# Redesigning a minibinder against a LytTR family protein

The surface this binder covers runs across helices, an exposed strand and nearby loops, mixing hydrophobic side chains with lysines and histidines. It belongs to a LytTR family DNA-binding domain-containing protein from Cytophagales, possibly represented here by one domain. All structures and binding outcomes below are computed predictions, not measurements.

Target sequence: MTIKCMVIDDEPPARALLTSYISKVDDLKIVCQCSNSIEAFSFLQRNAVDLMFLDIQMPGMNGLELIKSLHRGPRIVLTTAFREYASEGFELDVLDYLVKPISFERFLKAIAKYHHYFPKPSTPDNAVATDAFDQAYMFIKVNKDQVKIFLKDILYMESIKDYLKIITEEKSYITYLRLSYMEEKLPEGRFLRVHKSYIVSLGKVKAFRNDTLKIGNAEIPVGRVYRQRFMDVFSPK

Starting binder, 69 residues: RRRLRSPSSLNFDFDDDDDDDDNKVMFNFPYILKDKDGNRYRVTIWELYRIKDDEMRLKGYDVDVEELD

Each variant is compared with the parent sequence, the best design up to that point. Changed residues are always the binder's, and the residues they contact are the target's.

## 1. Does Ile32Leu/Asp54Asn increase, decrease or preserve predicted binding?

Predicted binding is about unchanged, so the parent sequence stays. Strand position 32 only grazes the target with either residue. In a loop, neutral Asn54 replaces the salt bridge to Arg178 with packing and keeps the backbone hydrogen bond to Tyr181, suggesting that the charge is dispensable.

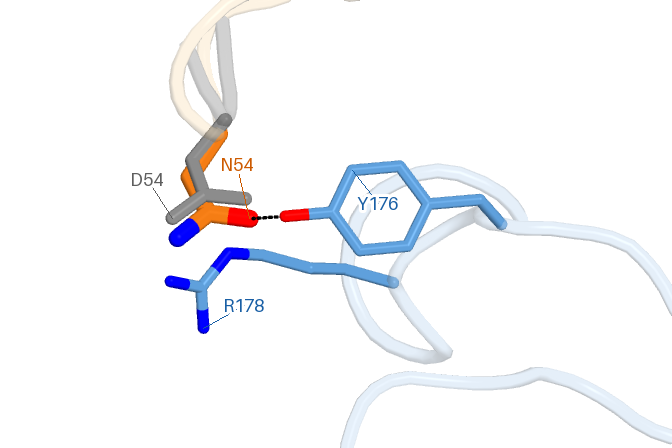
Asp54Asn near target Tyr176 and Arg178, with the old side chain gray, the new one orange and target residues blue. Here and below, any dashes link polar atoms that lie close in one sampled model; the text follows the consensus of the predictions, so the two can differ.

## 2. Is Asp35Gly/Ile51Leu predicted to make the binder stickier?

No, it is modelled as about equally sticky and is set aside. Position 35 stays at the fringe near Lys24 and Asp26. Ile51 packs against Tyr176, Leu177 and Tyr181, whereas Leu51 retains only Tyr176, so this strand position seems to tolerate a looser fit.

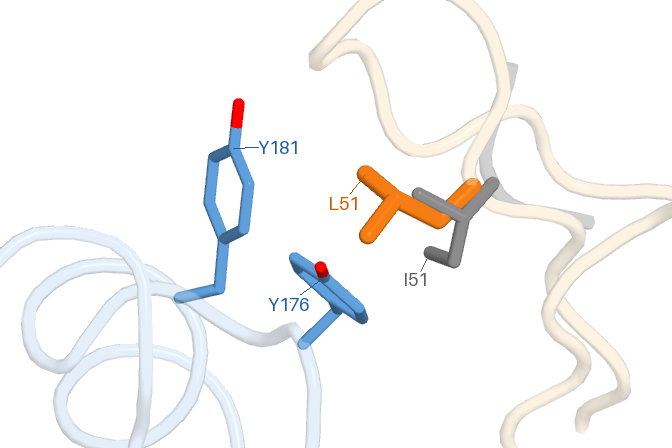
Ile51Leu beside target Tyr176 and Tyr181.

## 3. Is the Asn28Ala/Tyr31Arg/Met56Glu variant expected to bind more tightly?

No, predicted binding is essentially unchanged, and the parent sequence stays. Ala28 loses a side-chain hydrogen bond to Tyr137 but keeps the backbone pairing. Arg31 largely withdraws from His115 and His116, where tyrosine packs. Glu56 adds a hydrogen bond to Tyr181 and a salt bridge to Lys185, so gains may offset losses.

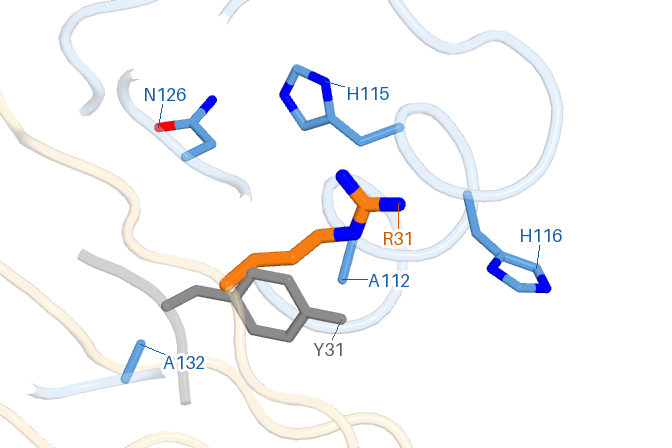
Tyr31Arg near target Ala112, His115 and His116.

## 4. Is the Arg42Ser variant a stronger binder in the model?

No, it is predicted to be weaker and is dropped. Arg42 reaches from its strand to hydrogen-bond with Gln135. Serine is much shorter, but the variant cannot be placed reliably on the target, leaving the cause uncertain.

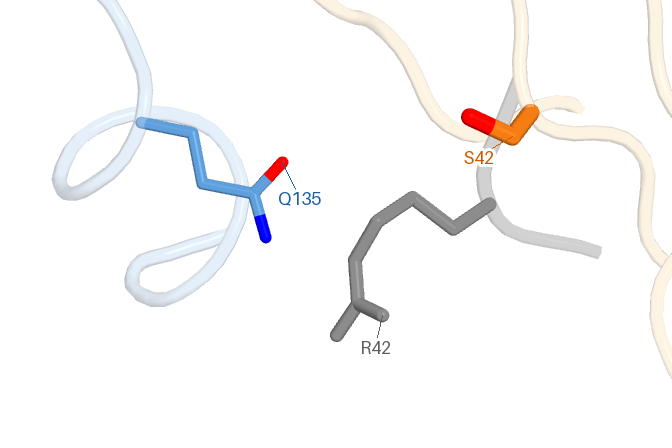
Arg42Ser with target Gln135.

## 5. Does Ile45Val raise, lower or maintain predicted binding?

Predicted binding stays about level, and Ile45 is retained. Valine still packs against helical Ala112 and also meets His116. Either branched hydrophobic side chain appears to suit this strand position.

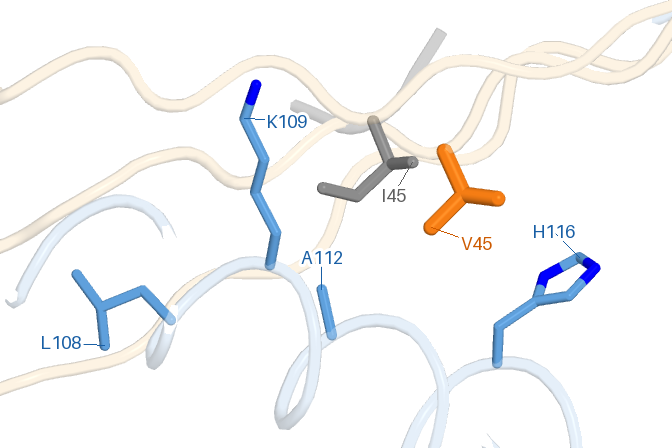
Ile45Val near target Ala112 and His116.

## 6. Does Asp21Ala make the modelled binder stickier?

No, predicted stickiness is similar, and the change is not kept. Loop residue Asp21 only brushes Lys141, and alanine makes no lasting contact. The Arg42 hydrogen bond to Gln135 also disappears, so losing that bond probably does not explain variant 4 by itself.

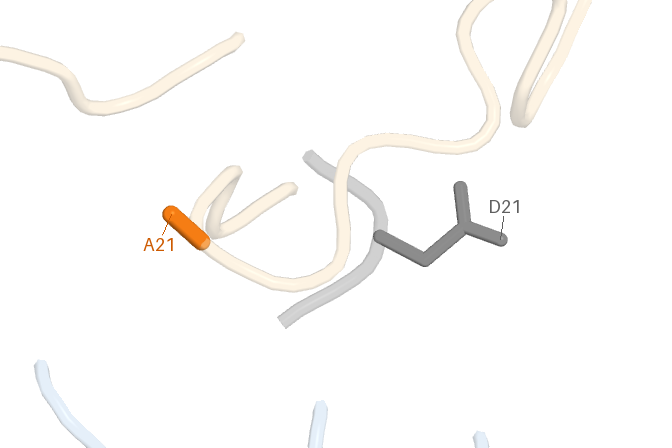
Asp21Ala, with no target residue close enough to draw.

## 7. Is the Asp22Val/Asn23Gln/Lys36Thr variant predicted to bind more tightly?

No, computed binding is weaker, and the variant is discarded. In the parent sequence, Asp22 lies against Lys141, Asn23 against Tyr176, and loop residue Lys36 hydrogen-bonds to the backbone of target Val25 and Leu28. Threonine probably lacks that reach, but with several changes and no dependable pose, the cause is unresolved.

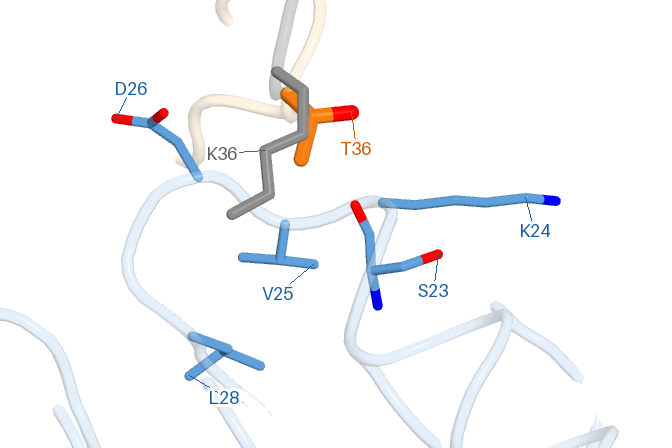
Lys36Thr overlaid on the earlier pose, near target Ser23, Val25, Asp26 and Leu28.

## 8. Is the Tyr61Arg variant expected to be a stronger binder?

No, it is predicted to be about equivalent, so Tyr61 stays. Tyrosine on this strand merely skims Lys109. Arginine puts a positive charge near Lys113, an unpromising pairing that nevertheless carries no clear penalty.

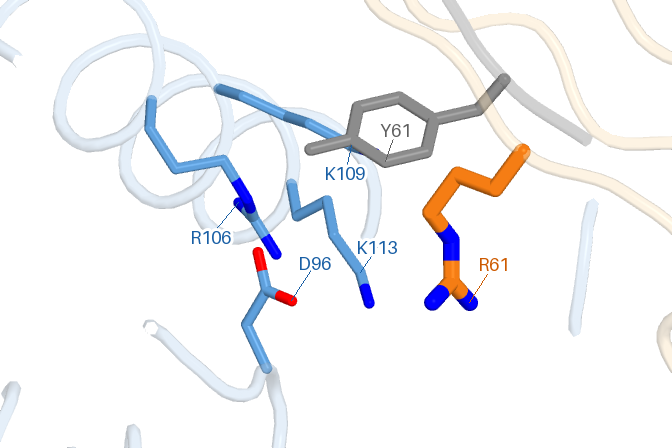
Tyr61Arg near target Lys109 and Lys113.

## 9. Does Val25Ile/Trp46His/Tyr49Phe increase, decrease or preserve predicted binding?

Predicted binding increases, and this variant becomes the parent sequence. Binder position 25 shifts its packing from Leu177 to Ile140 and Met182. His46 grazes Tyr137, where tryptophan has no steady contact, and Phe49 still rests on Lys185 without tyrosine's hydrogen bond. Better hydrophobic filling by Ile25 is plausible, though no change is tested alone.

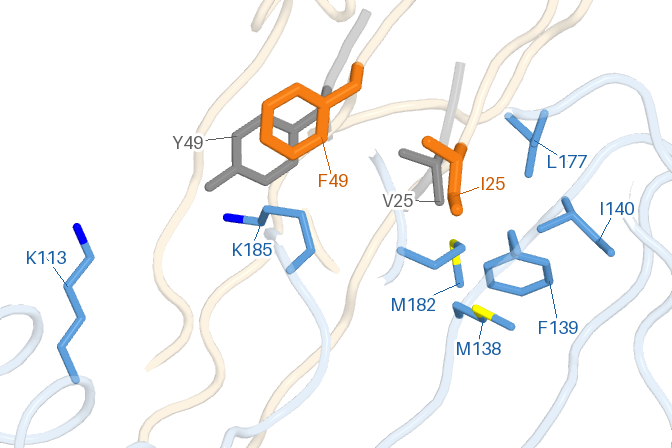
Val25Ile and Tyr49Phe near target Ile140, Leu177, Met182 and Lys185.

## 10. Is Leu33Ile predicted to make the binder stickier?

Yes, it is modelled as much stickier and becomes the parent sequence. Leucine packs against helical Leu108 and Ile111, while isoleucine also reaches target Val25 and Ala112. The two residues are the same size, so the gain probably comes from shape. Isoleucine branches nearer the backbone, which suits a strand and seems to fit this hydrophobic patch.

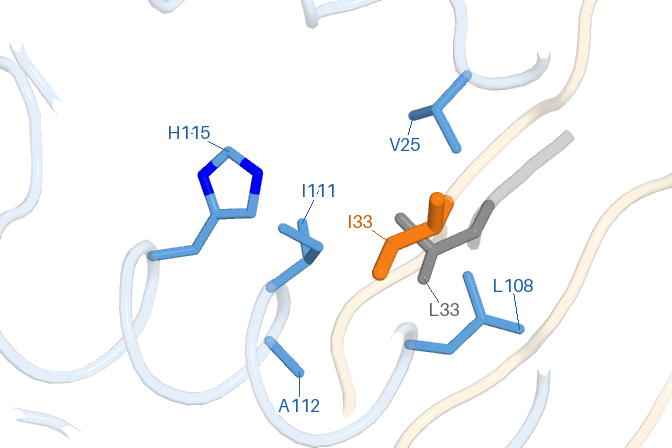
Leu33Ile among target Val25, Leu108, Ile111 and Ala112.

## 11. Is the Phe29Thr/Ile33Val/Val65Asn variant expected to bind more tightly?

No, predicted binding is far weaker, and the parent sequence stays. The changes remove a ring packed against Ala136 and Leu151, shorten Ile33, and make polar a valine resting on Glu105 and Lys109. Lost hydrophobic packing is a likely reason, but no reliable pose emerges and the effects cannot be separated.

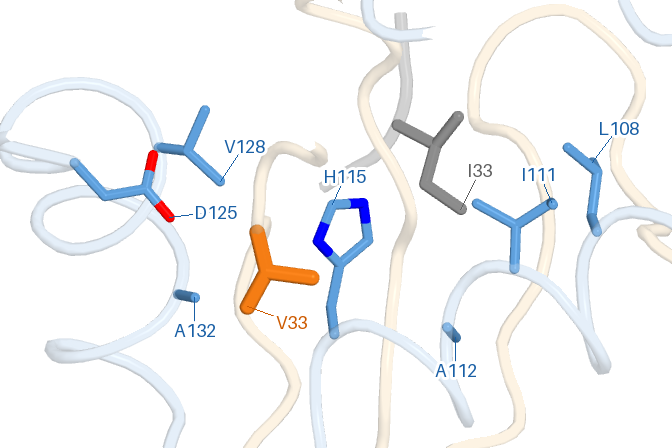
Ile33Val overlaid on the earlier pose, near target Leu108, Ile111 and Ala112.

## 12. Is the Phe14His/Lys34Arg/Tyr41Ser variant a stronger binder in the model?

No, it is predicted to be much weaker and is dropped. In the parent sequence, loop residue Phe14 packs against Lys141 and Gln146, Lys34 pairs through its backbone with Asp26, and Tyr41 covers helical Phe104 and Leu108. Serine could leave that hydrophobic surface bare, though the uncertain pose and combined changes make this a guess.

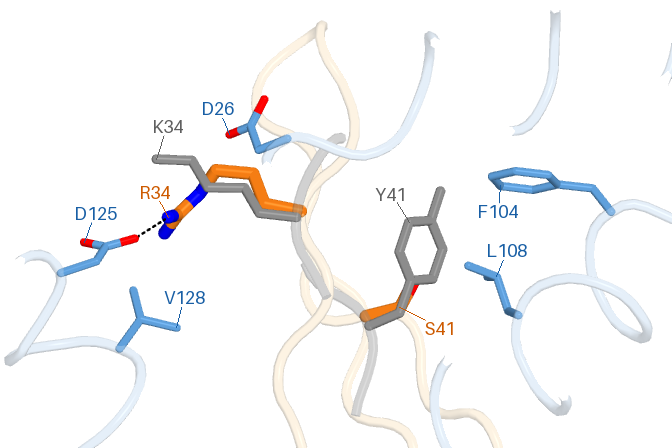
Lys34Arg and Tyr41Ser with target Asp26, Phe104 and Leu108.

## 13. Does Lys36Ala raise, lower or maintain predicted binding?

Predicted binding falls, so Lys36 stays. Alanine keeps the backbone pairing with Lys24 but loses lysine's packing on Ser23 and its hydrogen bonds to the backbone of target Ser23 and Val25. Lysine's long, positively charged side chain probably suits the carbonyls exposed at this helix end.

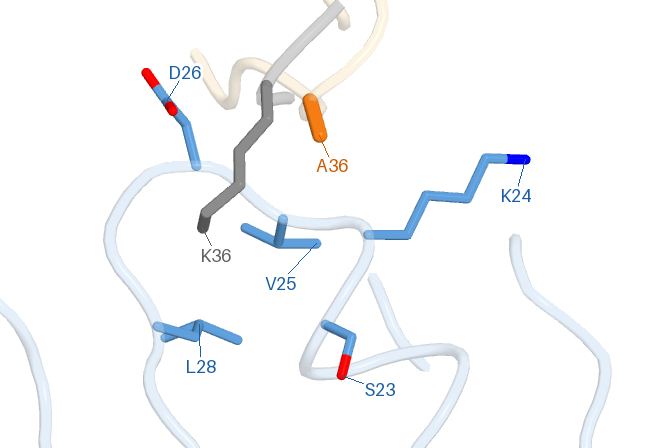
Lys36Ala beside target Ser23, Lys24 and Val25.

## 14. Does Lys36Thr/Glu47Lys make the modelled binder stickier?

No, it is predicted to be less sticky and is set aside. Thr36 touches Lys24 but, like alanine, loses the side-chain hydrogen bonds. Strand residue Lys47 still bonds to His116 and Tyr117, yet forfeits glutamate's salt bridge to Lys185. Given variant 13, losing Lys36 could suffice to explain the decline.

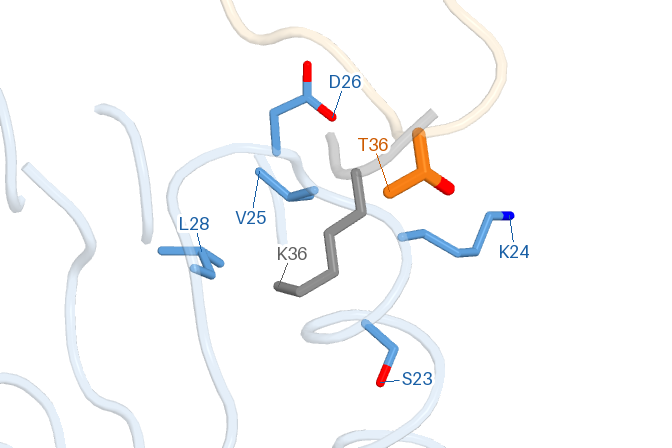
Lys36Thr beside target Ser23, Lys24 and Val25.

## 15. Is the Tyr31Arg variant predicted to bind more tightly?

No, computed binding is far weaker, and Tyr31 is retained. Tyrosine packs against Ala112, His115 and His116 and hydrogen-bonds to His116. Arginine holds only His115, and the binder's Ile25, Ile33 and Ile45 lose some packing too. Variant 3 tolerates the same change, so the ring's value seems to depend on context: either the accompanying changes compensate there, or the present interface relies on it more.

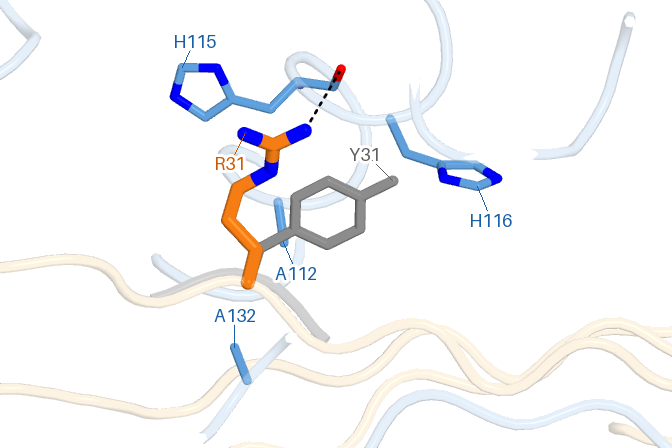
Tyr31Arg near target Ala112, His115 and His116.

## 16. Is the Arg1Leu/Ile33Trp/Glu47Thr variant expected to be a stronger binder?

No, it is predicted to be much weaker and is discarded. Position 1 makes no steady contact either way. Trp33 gains His115 but loses target Val25 and Ala112, while Thr47 keeps only packing on His116, giving up glutamate's polar bonds. The binder shifts, perhaps because tryptophan is too bulky, although Thr47 may also contribute.

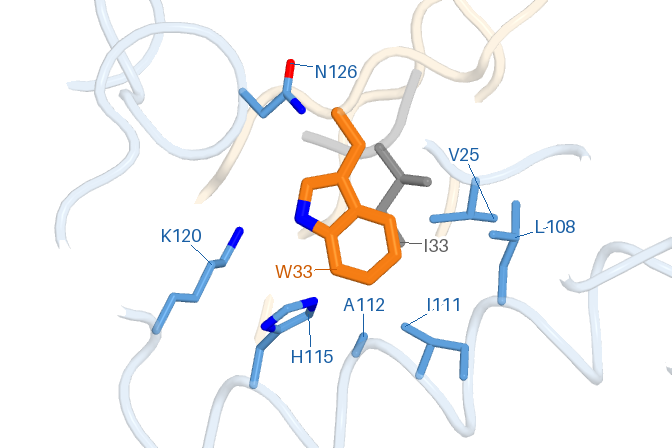
Ile33Trp near target Leu108, Ile111, Ala112 and His115.

## 17. Does Phe14Met/Asp22Gly/Met56Phe increase, decrease or preserve predicted binding?

Predicted binding is about unchanged, and the parent sequence stays. Met14 loses Lys141 and only grazes Gln146, while Gly22 gives up a faint contact with Lys141. These loop contacts appear dispensable. Phe56 packs against Tyr181 and Lys185, just as methionine does.

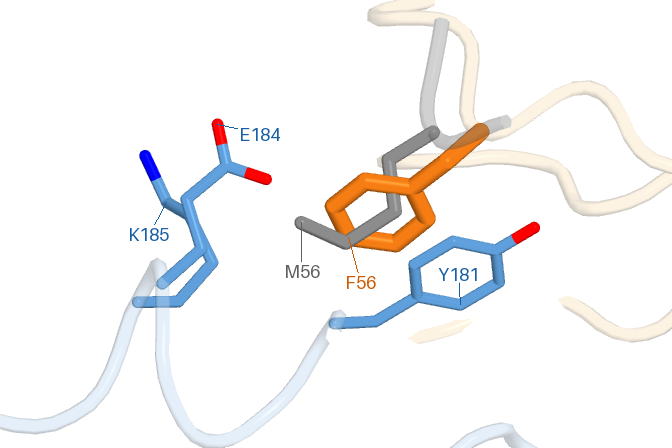
Met56Phe beside target Tyr181 and Lys185.

## 18. Is Asn28Ala/Tyr61Glu predicted to make the binder stickier?

Yes, it is modelled as stickier, and both changes are kept. Ala28 preserves the packing and backbone pairing with Tyr137. Glu61 replaces tyrosine's packing on Lys113 with a salt bridge and adds a hydrogen bond to Tyr117. Complementary charge is a plausible cause, though Glu61 is never tested alone and binder Phe29 also moves from Ala136 and Leu151 to Pro187.

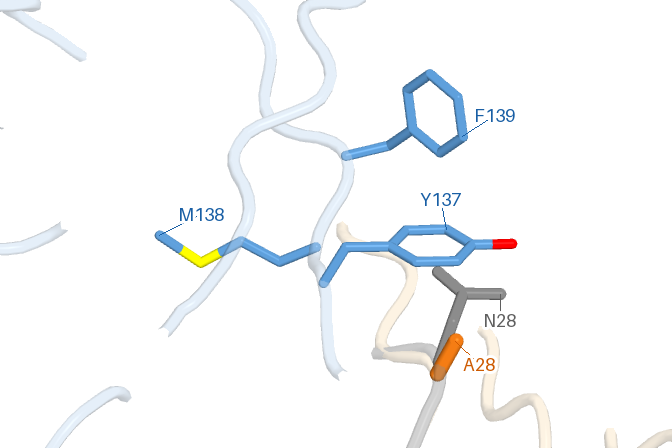
Asn28Ala beside target Tyr137, Met138 and Phe139.

## What does this target want from a binder?

The best design is variant 18, carrying Val25Ile/Asn28Ala/Leu33Ile/Trp46His/Tyr49Phe/Tyr61Glu. Its predicted binding is far better than the starting binder's, and its interface is modelled with confidence.

Final sequence: RRRLRSPSSLNFDFDDDDDDDDNKIMFAFPYIIKDKDGNRYRVTIHELFRIKDDEMRLKGEDVDVEELD

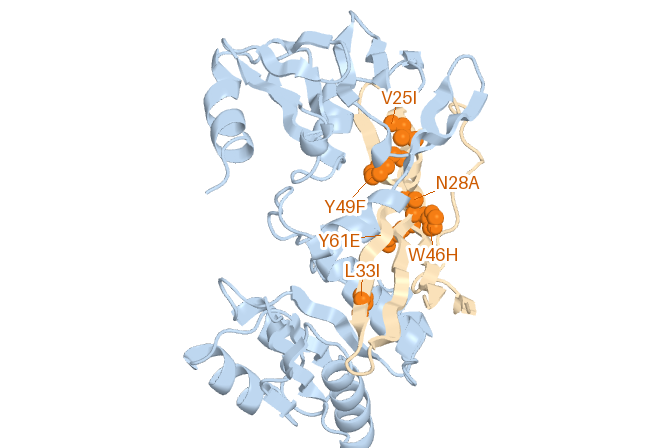
The final complex, with the target pale blue, the binder pale orange and side chains that differ from the start as orange spheres.

The predictions favor a binder strand that pairs its backbone with target Tyr137 and Phe139 and presents hydrophobic side chains to the surrounding surface. The clearest preferences, each tested alone, are isoleucine at binder position 33 against Leu108, Ile111 and Ala112, tyrosine at 31 against His115 and His116, and lysine at 36 for the backbone near Ser23. Arg42 is also favored, for unclear reasons.

Combined changes give more tentative support to binder Ile25 near Ile140, aromatic rings at 29 and 41, and glutamate at 61 facing Lys113. Binder positions 21, 45, 51, 54 and 56 appear more forgiving.

The predictions argue against short side chains at 36, serine at 42 and arginine at 31 in the final setting. They also suggest caution with resizing Ile33 or replacing several hydrophobic contacts with polar residues at once.